# A nanobody against the N-terminal face of RelE

The nanobody covered a mostly helical surface near the N-terminus of RelE, a bacterial addiction module toxin. Exposed valine, leucine and isoleucine side chains lay there beside polar groups that offered hydrogen bonds and a negative charge.

The target sequence was: MNIIGLVVINLFIEQHPDVRSSLNVWIKATSKARWKNIIEIRQIYSHADAVGTCTVFNIKGNHYRLITKINYRTQTVSIEKVLTHAEYDKAKWKKGCDR

The starting nanobody was: QWQLVESGGGLVQAGGSLRLSCTASGFIFSIDAMGWYRQTAGNEREWVAFIYRSGSPIYADSVEGRFTISRDNAKNTVYLQMNSLKPEDTAVYYCAALQERRGTLLTTRYWGQGTPVTVSS

Modelled complex:
Amino acid sequence: MNIIGLVVINLFIEQHPDVRSSLNVWIKATSKARWKNIIEIRQIYSHADAVGTCTVFNIKGNHYRLITKINYRTQTVSIEKVLTHAEYDKAKWKKGCDR
Amino acid sequence: QWQLVESGGGLVQAGGSLRLSCTASGFIFSIDAMGWYRQTAGNEREWVAFIYRSGSPIYADSVEGRFTISRDNAKNTVYLQMNSLKPEDTAVYYCAALQERRGTLLTTRYWGQGTPVTVSS
């Protein structure tokens, strides 16, 4: 799939260097993938969650969340945010998942 | 020849405000994000705030709620409104333009000259 918004990940890693390897693994897997729906995603990322228009991935166990938007027709994954567990719990990110 | 021209730095008392601006010109390709890094003496540059081409902002934890980034597309200019300034915000602020490299974490960074900001207690 084509990944858009890698600068979001890059900036997050500058502040959270411990997540670098886990995000690299996700980027490589996603770049090679041809996912058609969330069922296919869950074969590899079993905790992936559809929340409104967003698809949420667990990164480095439960330490980080990757908020994406996926267009399955165009095979495009847009990076919206990367969050710590604390930021995710505040639920501010959900507002961007309405549309 | 591309340029990033910053302005708005200076000396301000703690609790005060400053507004930085950065105008981009001469780029022959799309810039994916614009924003600021800052650097204190003896430390590496750290990013502060960025605005994506989409208009979506992102902030470092240390400035979220105090700083606001915005963009004027007609002027090709980004603004950083810095409120509730603390002595810890004292740094040289560098405008940066970021270009993504597809499918990798490699990001090309284009730097301004830097503008000093001093926050006195």

Every structure and binding outcome here came from computation, with no experimental measurement behind it.

In the starting model, the binder's W47, F50, Y52 and L98 covered a hydrophobic patch formed by target V7, V8 and L11. Binder Y37 and R109 held target E14, while T107 and R109 hydrogen-bonded to target N10. Elsewhere in CDR3, E100 met the target backbone and L105 reached toward target I27. Each mutant was made from the best design at that point, which I call the parent sequence.

## CDR3 along the helices

The first mutant, A33I with L105N, was predicted to bind far more loosely than the parent sequence. Binder L105 had rested against target I9, I13, N24 and I27, with its backbone hydrogen-bonded to N10, whereas A33 in CDR1 had only grazed target V7. The mutant could not be placed reliably on the target. A polar amide is a plausible misfit among isoleucines, but the extra bulk at position 33 could also have contributed.

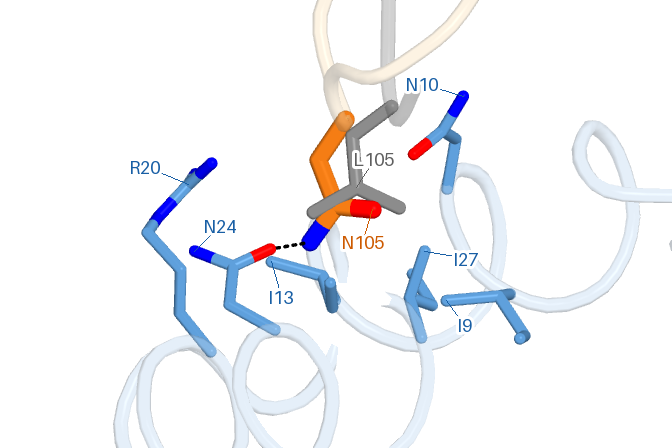
L105N beside target I9, N10, I13, R20, N24 and I27, with the old side chain gray, the new one orange and target residues blue. Here and below, any dashes link polar atoms that lie close in one sampled model; the text follows the consensus of the predictions, so the two can differ.

Versus the parent sequence, R109L bound far worse in the prediction. The arginine had made a hydrogen bond to target N10 and a salt bridge with target E14. A leucine side chain can supply neither, which probably explains why no convincing complex emerged.

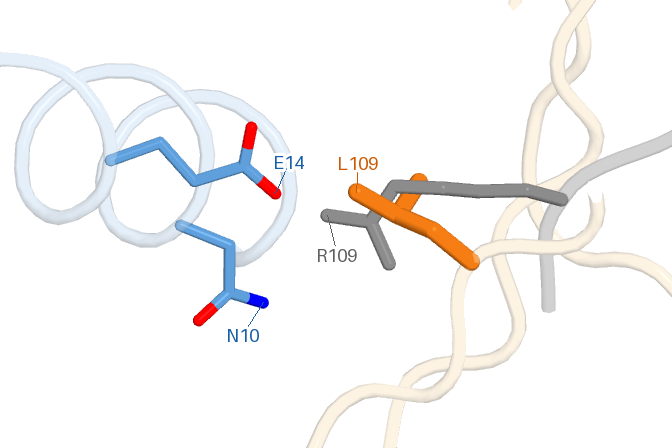
R109L beside target N10 and E14.

## The patch around target V7, V8 and L11

One would have expected the L98W mutant to bind about as tightly as the parent sequence. Tryptophan covered target V7 and L11 as leucine had, but the nanobody shifted. Binder T107 gained contact with target L6, while Y37 lost its packing against target E14, W47 its hydrogen bond to the L11 backbone, and L105 its contact with I13. The larger ring seemed to trade contacts without net benefit, and leucine stayed.

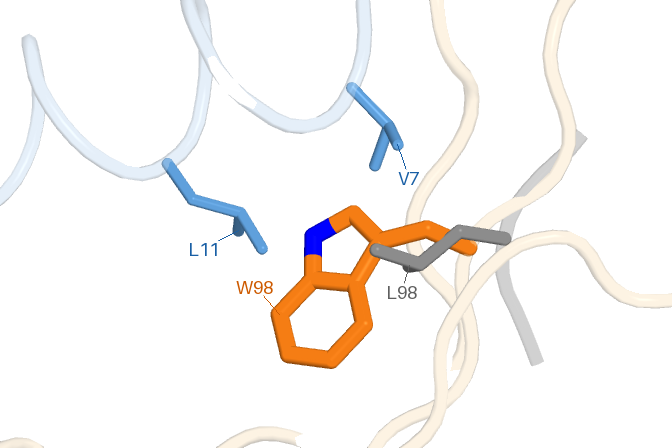
L98W beside target V7 and L11.

Against the target, the Y52L form was predicted to perform better than the parent sequence. This CDR2 tyrosine had touched target V7 and V8; leucine kept only V8, and binder L105 gained packing against target N10. A compact aliphatic side chain may have fitted the valines more comfortably than a ring. Y52L was carried forward.

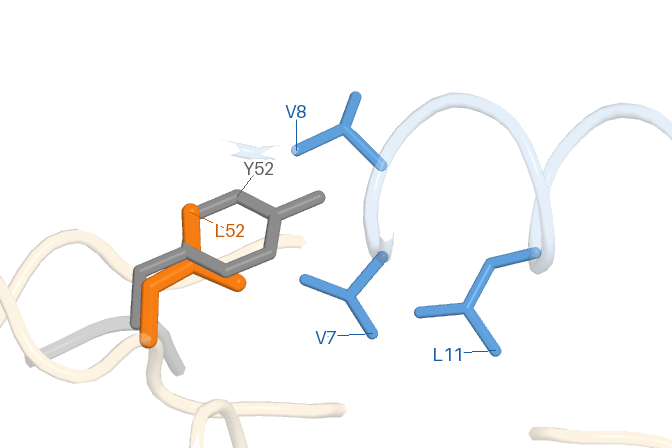
Y52L beside target V7, V8 and L11.

## The reach of CDR3

With E100R and L105V together, the binder was predicted to hold the target more loosely. E100 had hydrogen-bonded to the backbone of target L6 and V7, whereas arginine merely leaned against L6. Valine at 105 kept the backbone bond to target N10 and contact with I27, but no longer packed against N10, I13 or N24. Either loss could have mattered, and neither mutation was kept.

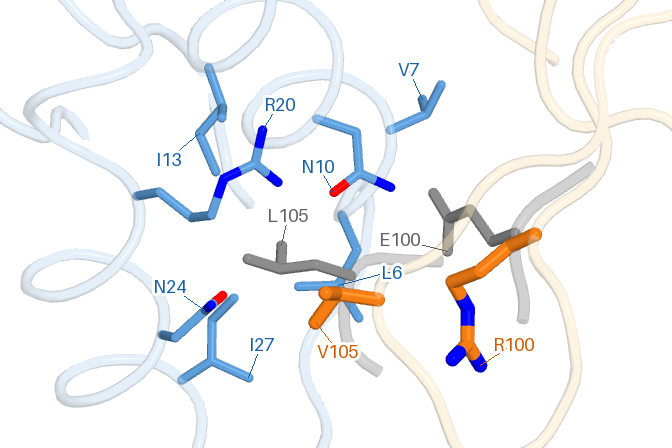
L105V and E100R with target L6, V7, N10, I13, R20, N24 and I27.

## CDR1 and CDR2

Compared with the parent sequence, F29S was computed to bind about equally well. Neither side chain at this CDR1 position made a lasting contact with RelE, which probably explains why so large a chemical change went unnoticed. Phenylalanine stayed.

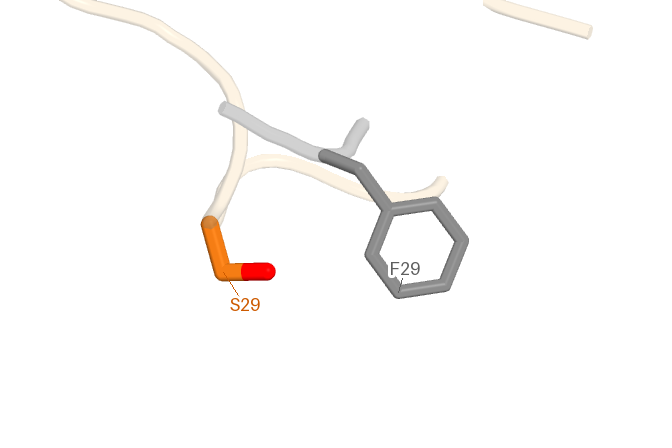
F29S, with the old binder laid onto the new pose and no target residue near enough to draw.

The A33K mutant was expected to bind more weakly than the parent sequence. Lysine touched target V7 as alanine had, binder I58 also reached V7, and E100 gained a hydrogen bond to target N10. However, binder L98 came away from target V7 and L11, and W47 from E14. The long, charged side chain may have disturbed the neighbouring hydrophobic packing, and it was dropped.

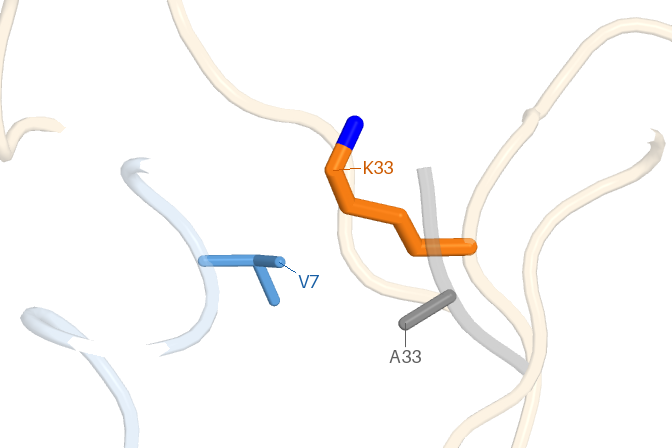
A33K beside target V7.

Against RelE, the L52D form fared worse than the parent sequence in the prediction. Leucine had lain against target V8, while aspartate found no stable partner. A short carboxylate has little to offer a valine and is costly to take out of water, a likely reason for the loss. Leucine remained.

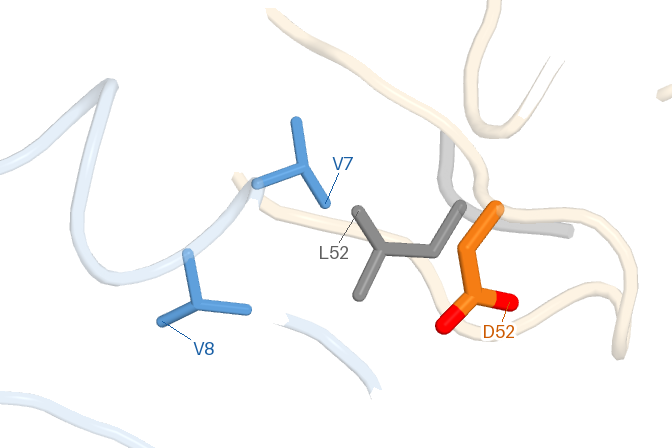
L52D beside target V7 and V8.

## The middle of CDR3 and its surroundings

As for D32N with L105V, the pair was predicted to loosen binding. Binder D32 in CDR1 had brushed target V7, and asparagine made no consistent contact. V105 only skimmed target N10 and R20, giving up leucine's packing and backbone hydrogen bond, and binder T107 lost its bond to N10. New contacts from binder L52, I58 and L106, to target V7, V8 and N10 respectively, apparently did not compensate, and the pair was discarded. Both mutants containing L105V had now suffered, which cast suspicion on the shorter side chain without isolating it.

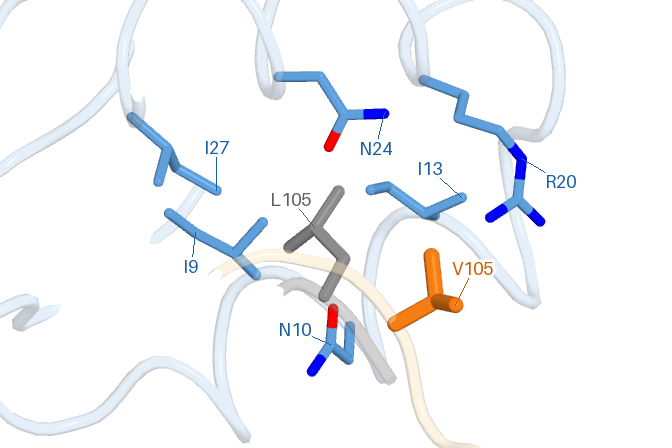
L105V beside target I9, N10, I13, R20, N24 and I27.

Versus the parent sequence, G103N was predicted to bind better. Glycine had made no lasting contact, but asparagine hydrogen-bonded to the backbone of target I3, in the N-terminal strand, and settled against I3 and S31. This added foothold seemed to outweigh the loss of packing between binder L105 and target N10. G103N joined Y52L in the parent sequence.

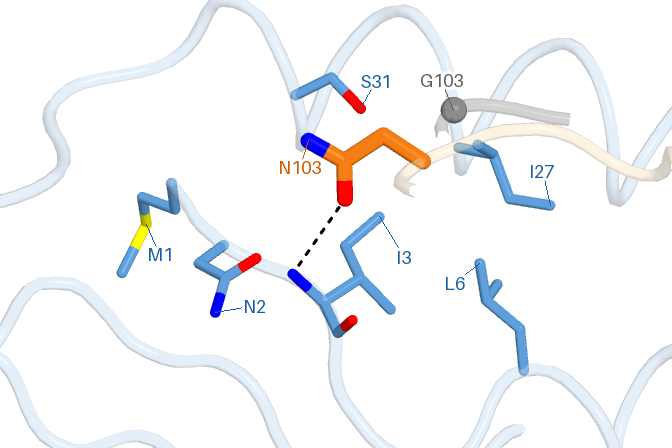
G103N beside target M1, N2, I3, L6, I27 and S31.

One would have expected the R102P mutant to bind just about as tightly as the parent sequence. Arginine's hydrogen bond to target N2 gave way to a glancing contact with L6. Binder E100 exchanged its bond to the target L6 backbone for one to N10, while L98 lost packing against target V7 and N103 against I3. The contacts did not explain why these losses cost so little. Arginine was retained.

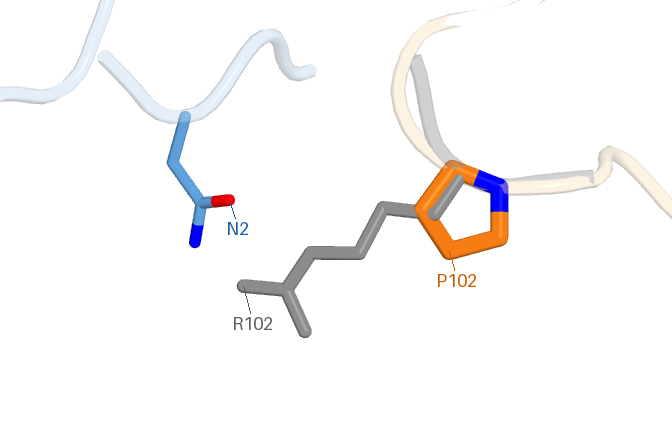
R102P beside target N2.

## CDR2 beside the target valines

Against the target, the L52Y reversion was predicted to perform worse than the parent sequence. Leucine made only light contact with target V7 and V8 in this background, whereas tyrosine pressed against G5, V7 and V8 and hydrogen-bonded to the backbone of G5 and V7. Those richer contacts did not account for the result, but it agreed with the earlier comparison of the two residues, and leucine stayed.

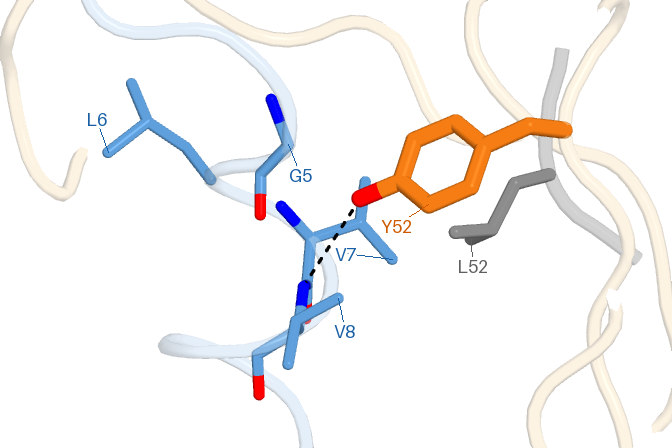
L52Y beside target G5, L6, V7 and V8.

## CDR3 over target L6, V7 and N10

With R101T, modelled binding was much like that of the parent sequence. Arginine and threonine both just brushed target L6, so the positive charge appeared to contribute little. The mutation was not kept.

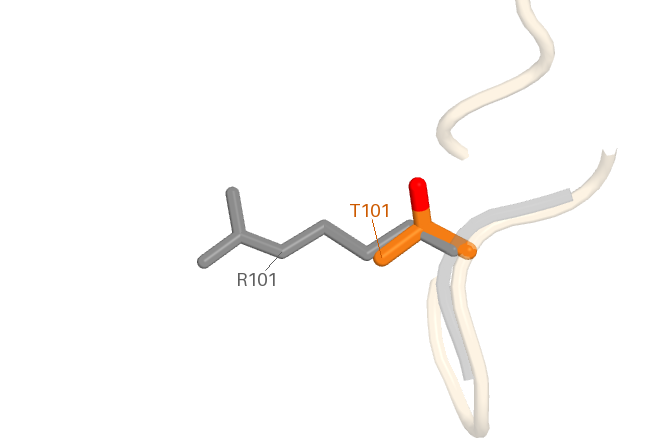
R101T, with no target residue close enough to be drawn.

Relative to the parent sequence, R101K with T107V was computed to bind better. Lysine grazed target L6 as arginine had. Valine, nearly threonine's shape but without the hydroxyl, replaced a hydrogen bond to target N10 with packing against V7 and N10. Binder R109 and the L105 backbone regained hydrogen bonds to N10, although binder A33, W47 and N103 lost packing against target V7, E14 and I3 respectively. The contacts made T107V the likelier contributor, but neither mutation was tested alone. Both were carried forward.

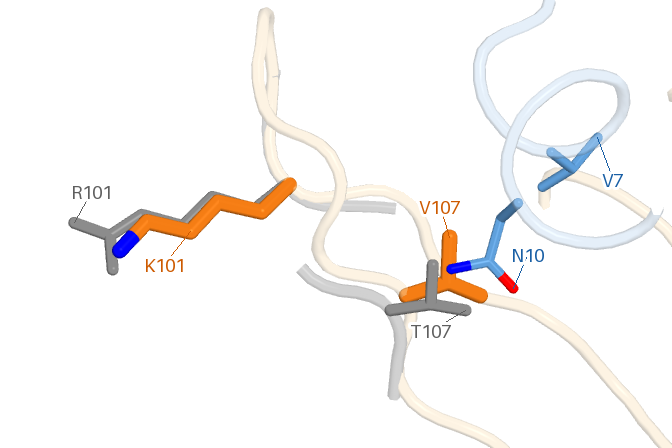
T107V and R101K with target V7 and N10.

The E100F mutant was expected to bind about as tightly as the new parent sequence. Phenylalanine gave up the hydrogen bonds to the backbone of target L6 and V7, but lay across L6, V7 and N10. Binder A33 and L52 gained contact with target V7, and W47 with E14, while L98 left the hydrophobic patch and L105 lost its backbone bond to N10. Added packing may have offset the losses, and glutamate stayed.

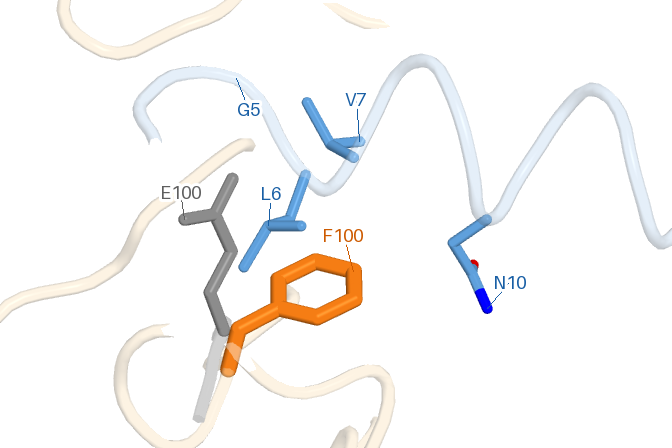
E100F beside target G5, L6, V7 and N10.

## Around target L11

Against RelE, the form carrying I58L and R102P was predicted to perform on a par with the parent sequence. In CDR2, isoleucine's faint contact with target L11 became leucine packing against V8. Proline again forfeited the bond to target N2 and only skimmed L6. Binder N103 lost its bond to the target I3 backbone, while L105 gained contact with target I13. Gains and losses may have cancelled, and neither mutation was adopted.

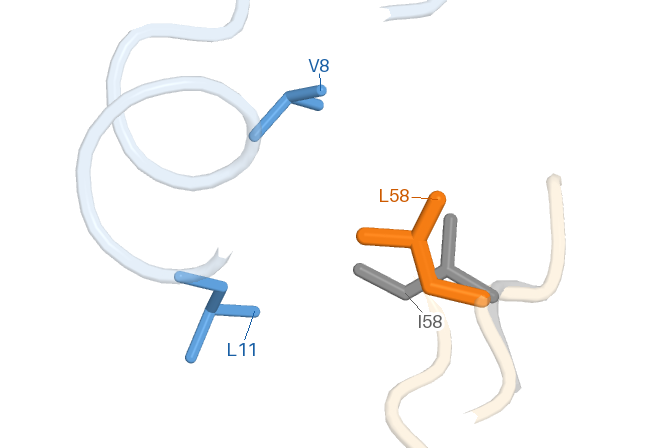
I58L beside target V8 and L11.

With L98N, the binder was predicted to hold the target far more loosely. Leucine had bridged target V7 and L11, but asparagine scarcely reached V7. Binder E100 lost its bond to the target L6 backbone, L105 its backbone bond to N10, and V107 its contact with V7, although A33 and L52 closed onto V7 and W47 onto E14. Since tryptophan had been tolerated here, the likely problem was a small polar group over a hydrophobic patch. Leucine was kept.

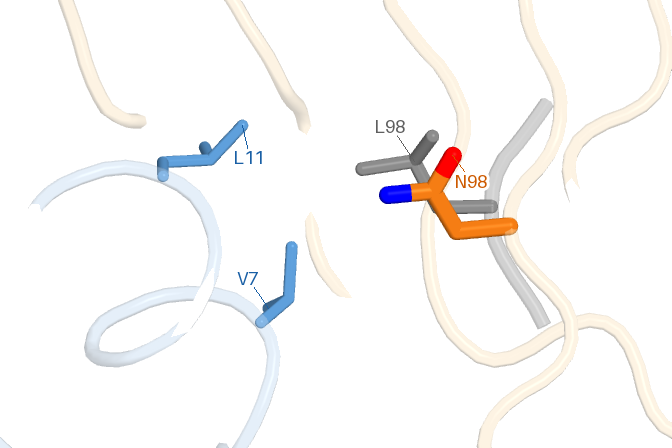
L98N beside target V7 and L11.

## The whole interface

The best design carried Y52L, R101K, G103N and T107V. It was predicted to bind far better than the starting nanobody, and its interface was modelled with confidence.

Its sequence was: QWQLVESGGGLVQAGGSLRLSCTASGFIFSIDAMGWYRQTAGNEREWVAFILRSGSPIYADSVEGRFTISRDNAKNTVYLQMNSLKPEDTAVYYCAALQEKRNTLLVTRYWGQGTPVTVSS

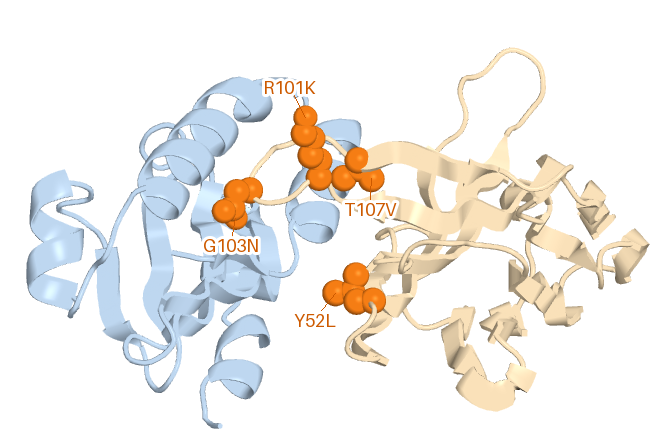
The whole final complex, with the target pale blue, the binder pale orange and the side chains that differ from the start as orange spheres.

The predictions favored hydrophobic cover for target V7, V8 and L11. That meant leucine at binder position 98, where tryptophan added nothing, and leucine over tyrosine or aspartate at 52. Valine at 107 suited this surface too, though it was tested only alongside K101. Binder W47 and F50 covered target L11 and Y37 held E14, but these three were never varied.

Around that patch, the predictions favored well-placed polar partners: binder R109 for target N10 and E14, and N103 for the I3 backbone. Leucine looked the safest choice at 105 for reaching target N24 and I27, although every replacement came with a second mutation. Binder positions 29, 101 and 102 tolerated the changes tried, and 100 accepted either glutamate or phenylalanine.

The changes to avoid, as modelled, were a small polar residue at binder position 98, lysine at 33 or aspartate at 52 beside the target valines, loss of the arginine at 109, and probably a shorter or more polar side chain at 105.